# Substitutions in a nanobody against phosphoribosyl-AMP cyclohydrolase

Target, phosphoribosyl-AMP cyclohydrolase: MFDTASLKYDANGLIPAIAQDHQSGEVLMMAWMNAEAVRQTLDSGRVTYWSRSRQGFWVKGESSGHVQKLVELRVDCDRDCLLLLVDQTGPACHTNRRSCFYTAIREGQEVVIMAPQNPSA

Starting nanobody, numbered sequentially along the chain: QVQLVESGGGSVQAGGSLRLSCAASGSISSFKELAWFRQAPGKGREGVAVIWKNTYYGDAVKGRFTISQDNAKNTLYLQMNSLKPEDTAMYYCAATKKTDDDYGDDLERSMSYWGQGTQVTVSS

All structures and binding changes here are computational predictions, not experimental observations.

## Y56G/D102P/L107K/R109K

Nanobody Y56 lay against target R54 and Q55, and D102 formed a salt bridge with target K60. L107 rested on target S53 and R54, and R109 hydrogen-bonded to target H94.

The predictions gave reason to expect much weaker binding, so the starting design remained the baseline. No reliable complex emerged. Proline lacks both aspartate's charge and a backbone NH, but any of these substitutions could have contributed.

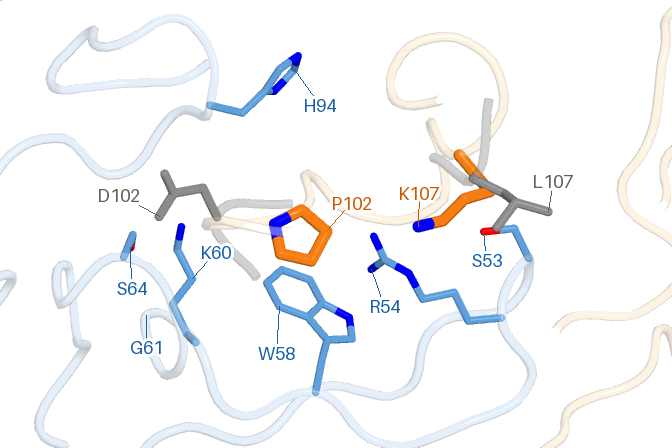
D102P and L107K near target S53, R54 and K60, with old side chains gray, new ones orange and target residues blue. Only one of the repeated predictions is pictured each time, with dashes for its possible hydrogen bonds; the text goes by what most predictions agree on, which may be fewer bonds.

## D101E/D102H/G104L/S110D

In CDR3, D101 hydrogen-bonded along target G61 to S64, and D102 paired with target K60. The backbone of G104 bonded to target S51 and R54, and S110 also bonded to that arginine.

The predicted consequence for complex formation was a large loss, and the baseline stood. With no trustworthy pose, I can only suggest that the larger side chains disrupted a closely fitted loop.

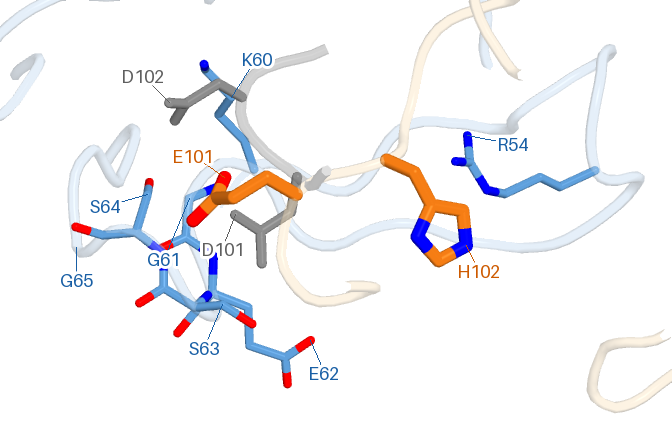
D101E and D102H overlaid on the baseline pose, near target K60 to G65.

## Y56T/D101Y/D105Y/S110N

Y56 touched target R54 and Q55, while D101 sat near the like charge of target E62. D105 made a salt bridge with target R52, and S110 hydrogen-bonded to target R54.

This variant was predicted to bind more readily and became the baseline. The pose shifted: T56 bonded to the backbone of target R54, both new tyrosines met target H94, and N110 only grazed target R54. Nanobody V50 and K53 picked up contacts with target R54 and E62, respectively. Removing charge repulsion may have helped, but no substitution was isolated.

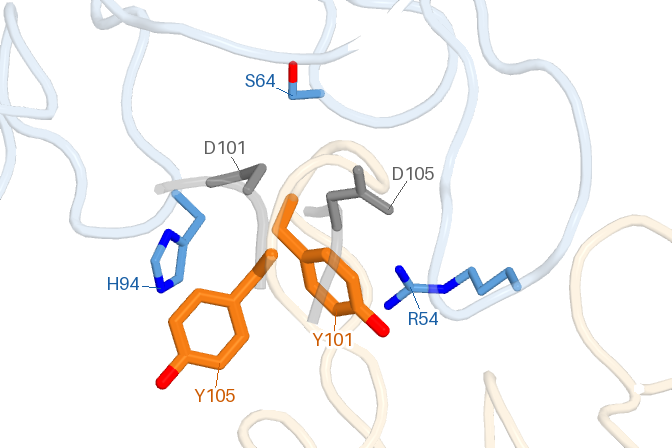
D101Y and D105Y near target R54, S64 and H94, with the old binder overlaid on the new pose.

## T99N/Y103F

T99 only brushed target S63, and Y103 lay against target R54, W58 and E62.

In the model, association seemed to improve, and both substitutions were carried forward. N99 hydrogen-bonded to target S63, and F103 occupied a different patch: target S64, H66, A92, C93 and H94. Nanobody D102 lost its salt bridge to target K60. The new hydrogen bond and ring packing may together have outweighed that loss.

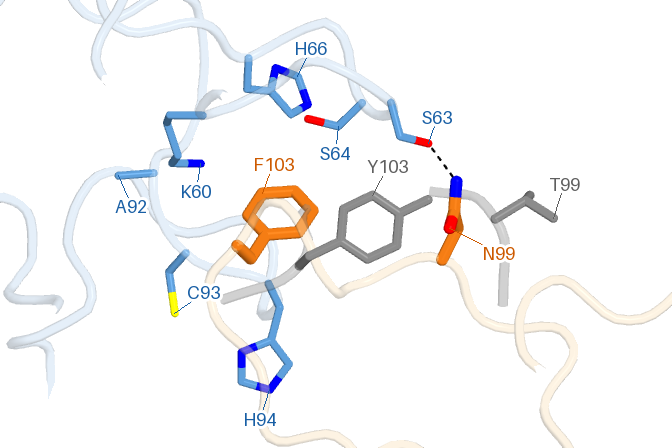
T99N and Y103F near target S63, H66 and H94, with the old binder overlaid on the new pose.

## K53D/Y57T/D100G/D106T

K53 bonded to the backbone of target F57 and formed a salt bridge with target E62. D100 rested on target H94, while Y57 and D106 made only glancing contact.

The prediction: a far worse binder, with no dependable pose, and the baseline stayed. Placing a negative charge beside target E62 is a plausible cause, though untested alone.

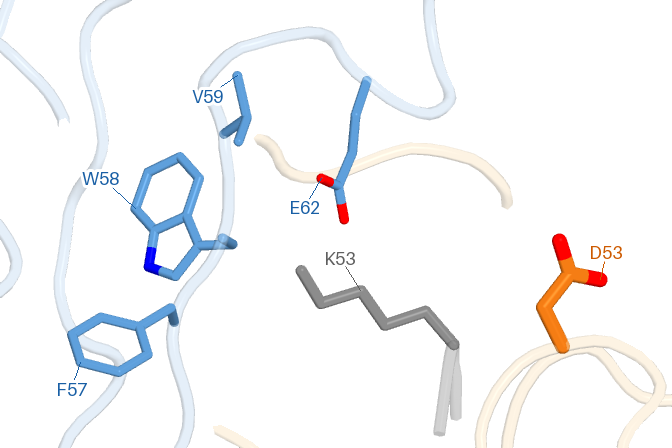
K53D overlaid on the baseline pose, near target F57 and E62.

## W52Y

W52, in CDR2, packed against target R54, G56 and W58.

There was reason to expect far weaker modelled binding, so tryptophan was kept. This single substitution left no convincing complex. Tyrosine's smaller ring probably could not cover the surface that the broad indole had spanned.

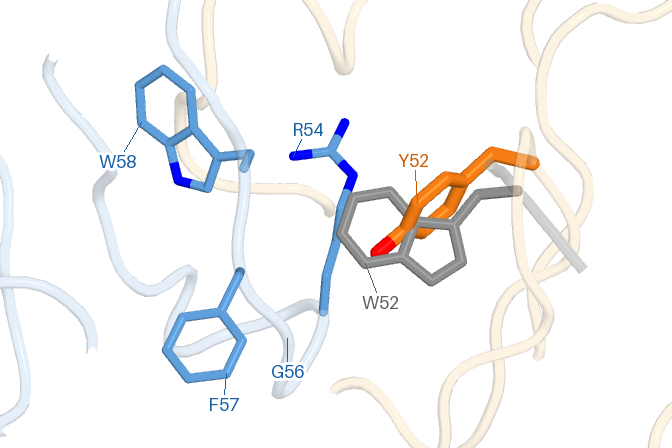
W52Y beside target R54, G56, F57 and W58.

## E33Y/D102W/F103Q/N110D

E33 formed a salt bridge with target R54, which N110 scarcely reached. D102 hydrogen-bonded along the target's K60 to S64 loop, and F103 occupied the patch around target H66 and H94.

The computed effect on complex formation was a severe loss, leaving the baseline unchanged. No pose could be trusted. Losing a charge pair, a compact hydrogen-bond acceptor and a packed ring at once offered several possible explanations.

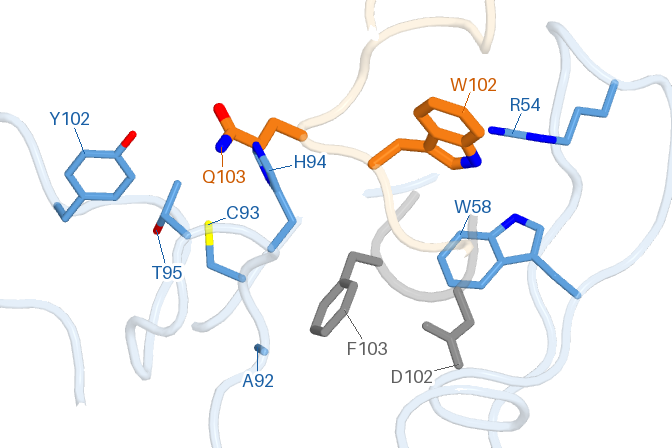
D102W and F103Q overlaid on the baseline pose, near target R54, W58 and H94.

## T56I/Y101D/F103Y/Y105D

T56 and Y105 both bonded to target R54, with Y105 also touching target H94. Y101 lay across target R54, W58, E62 and S63, and F103 sat by target H66.

This variant was predicted to bind much less readily and was dropped. Its pose was too uncertain to interpret. Aspartates at 101 and 105 had been present at the start, but perhaps no longer suited the shifted interface.

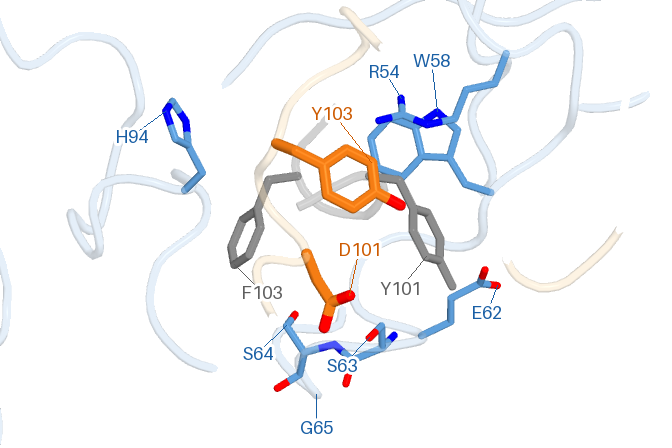
Y101D and F103Y overlaid on the baseline pose, near target W58, E62 and H94.

## F103Y

F103 packed against target S64, H66, A92, C93 and H94.

Predicted association seemed to hold, and the baseline kept phenylalanine. Tyrosine preserved the packing and added a hydrogen bond to target H66, whose benefit may have been offset by stripping water from the hydroxyl. This also suggested that removing that hydroxyl had not, by itself, driven the gain from T99N/Y103F.

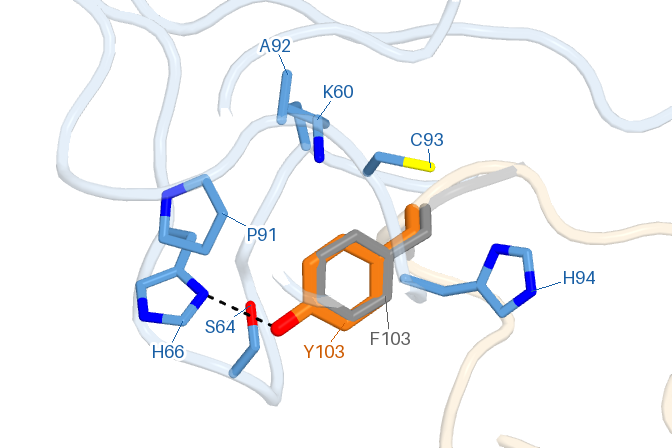
F103Y near target S64, H66 and P91 to H94.

## Y101D/F103Y

Besides packing on target R54 and W58, Y101 hydrogen-bonded to target E62. F103 lay against target H66 and H94.

The computed result: a much worse binder, which was not kept. D101 bonded to target S63 and S64, Y103 moved to target R54 and W58, and nanobody K53 lost its bond to target F57. Since F103Y alone had been neutral, Y101D was the likely cause, with new hydrogen bonds apparently a poor replacement for the ring.

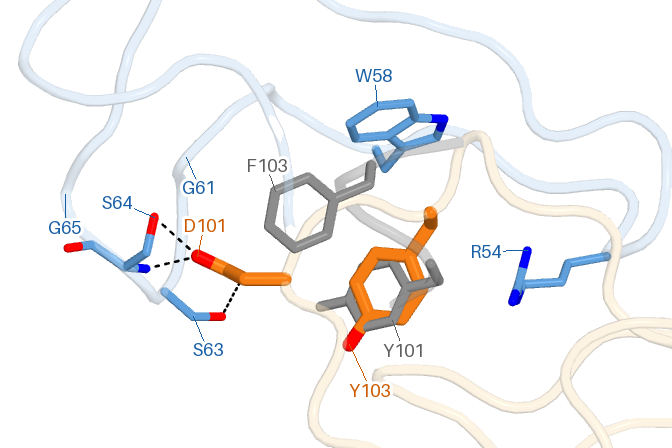
Y101D and F103Y near target R54, W58 and S64, with the old binder overlaid on the new pose.

## D59Y/Y101I

D59 made marginal contact with target Q55, and Y101 spanned target R54, W58, E62 and S63.

The model gave reason to expect much weaker binding, and the baseline stood. Y59 found no stable partner, I101 moved to target S64 and H94, and nanobody D102 lost backbone bonds to the target loop. A branched aliphatic side chain may have been unable to replace the flat ring, although D59Y could also have mattered.

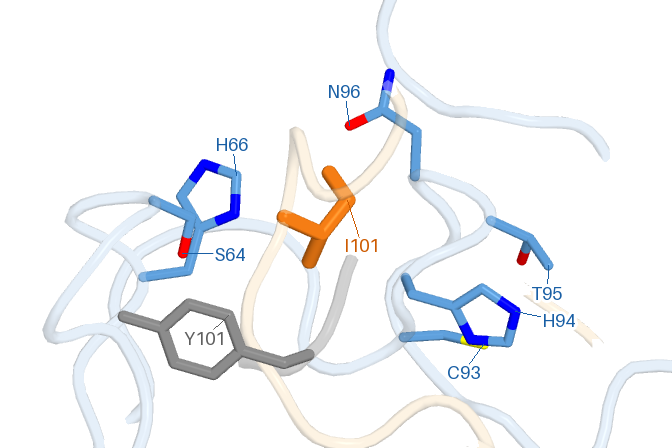
Y101I near target S64, H66 and H94, with the old binder overlaid on the new pose.

## K53R/N99M/Y101F/F103W

K53 paired with target E62, N99 bonded to target S63, Y101 bonded to target E62, and F103 filled the patch by target H94.

For complex formation, the prediction was a large loss, so none was retained. R53 kept the salt bridge, but M99 and F101 hardly reached the target, and W103 packed only on target H94. Lost polar groups and an oversized ring may both have loosened CDR3.

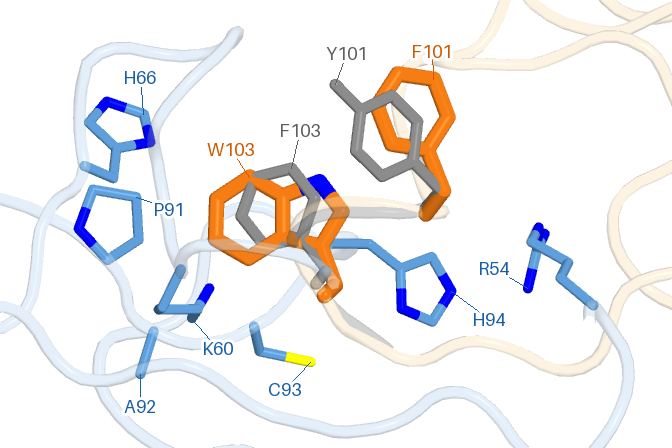
Y101F and F103W near target R54, H66 and H94.

## Y105R

Y105 packed on target H94 and made a backbone hydrogen bond to target R54.

With arginine, the nanobody was predicted to bind more readily, and this became the baseline. R105 made the same contacts, so they did not explain the gain. A long, flexible side chain may simply have fitted better against the histidine.

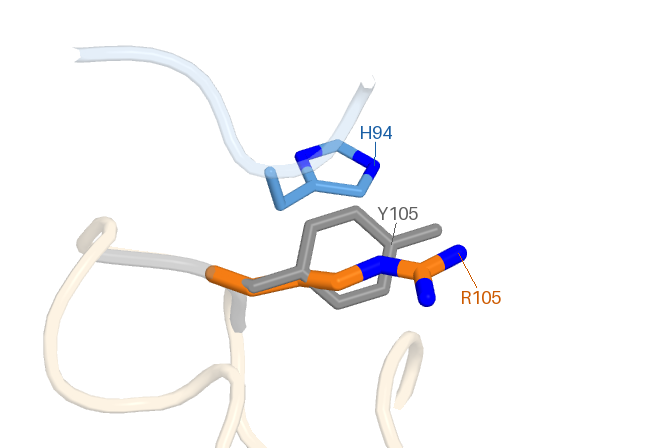
Y105R beside target H94.

## V50Y/F103Y

V50 packed on target R54, and F103 on the patch around target H66 and H94.

Modelled association seemed to deteriorate sharply, and the baseline stayed. Y50 only skimmed target S53, while Y103 left its patch and just brushed target W58. F103Y had been tolerated before Y105R, so crowding at position 50 was the likelier cause.

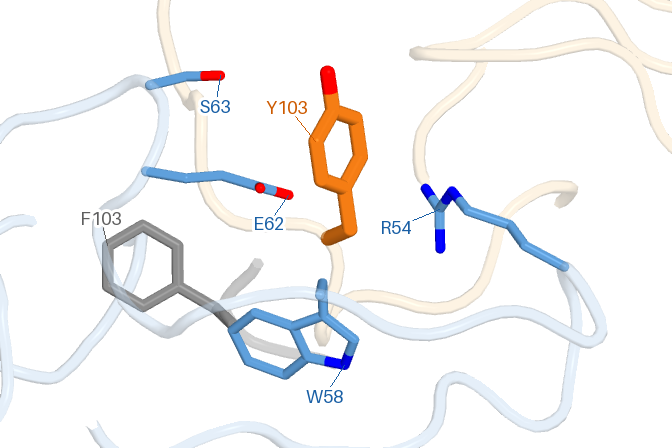
F103Y near target R54, W58, E62 and S63, with the old binder overlaid on the new pose.

## R105H

R105 lay against target H94, with its backbone bonded to target R54.

The predicted outcome: a far worse binder, so arginine remained. H105 kept both interactions and even added a hydrogen bond to target H94, leaving the loss unexplained by contacts. Its shorter reach may have mattered, since both tyrosine and arginine extend further.

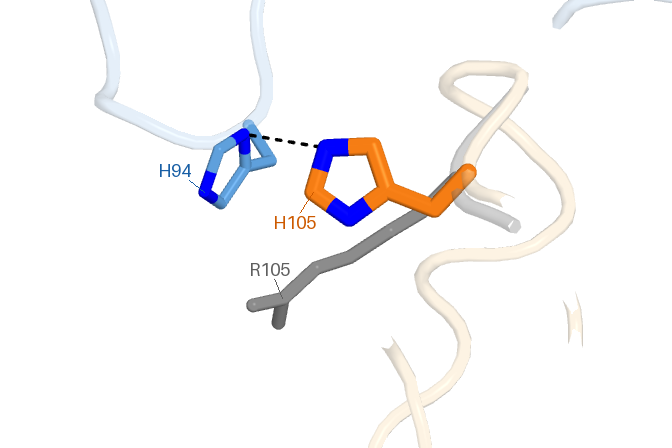
R105H beside target H94.

## F103W/G104R

F103 occupied the patch around target H66 and H94, and G104 lightly touched target W58.

There was reason to expect a steep fall in predicted binding, and neither substitution was kept. W103 moved to target R54, W58 and E62, while R104 reached target M30 and W58. Nanobody Y101 lost its packing on target E62. Either bulky side chain could have forced the loop to rearrange.

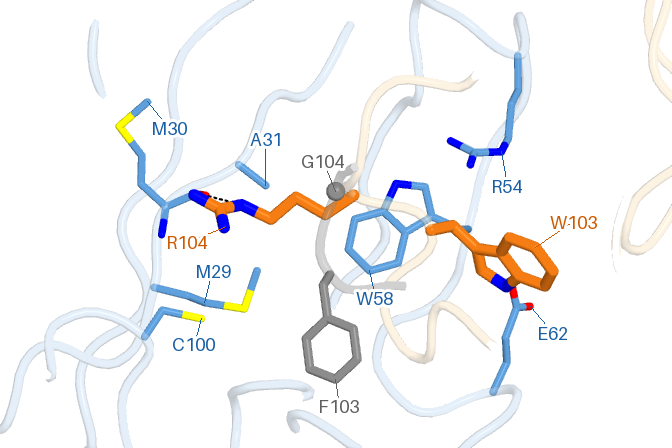
F103W and G104R near target M30, R54, W58 and E62, with the old binder overlaid on the new pose.

## What the predictions favor

The best design carried Y56T/T99N/D101Y/Y103F/D105R/S110N. It was predicted to bind far better than the start, with a confidently modelled interface.

Final nanobody: QVQLVESGGGSVQAGGSLRLSCAASGSISSFKELAWFRQAPGKGREGVAVIWKNTTYGDAVKGRFTISQDNAKNTLYLQMNSLKPEDTAMYYCAATKKNDYDFGRDLERNMSYWGQGTQVTVSS

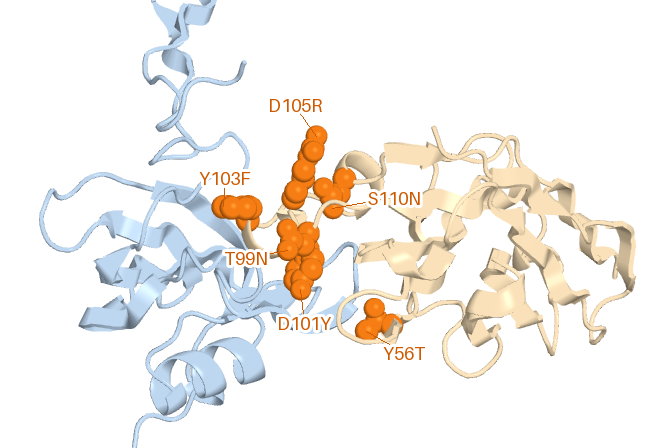
The final complex, with the target pale blue, the nanobody pale orange and side chains changed from the start shown as orange spheres.

Target R54 was the hub, paired with nanobody E33, packed against V50, W52, Y101 and L107, and bonded to T56 and R105. The predictions favor an acid at 33, a small hydrophobic residue at 50, tryptophan at 52 and tyrosine at 101. Along the target's K60 to S64 loop, they favor a positive residue at 53 facing E62 and a compact aspartate at 102. Near target H94, they favor phenylalanine or tyrosine at 103 and arginine at 105.

The evidence was most direct at nanobody positions 52, 103 and 105, which were each changed alone. The predictions argue against W52Y and R105H and, less directly, against losing Y101, reversing the charge at 53, or adding bulk at 50, 103 or 104. An extra hydrogen bond was not enough to make a design better.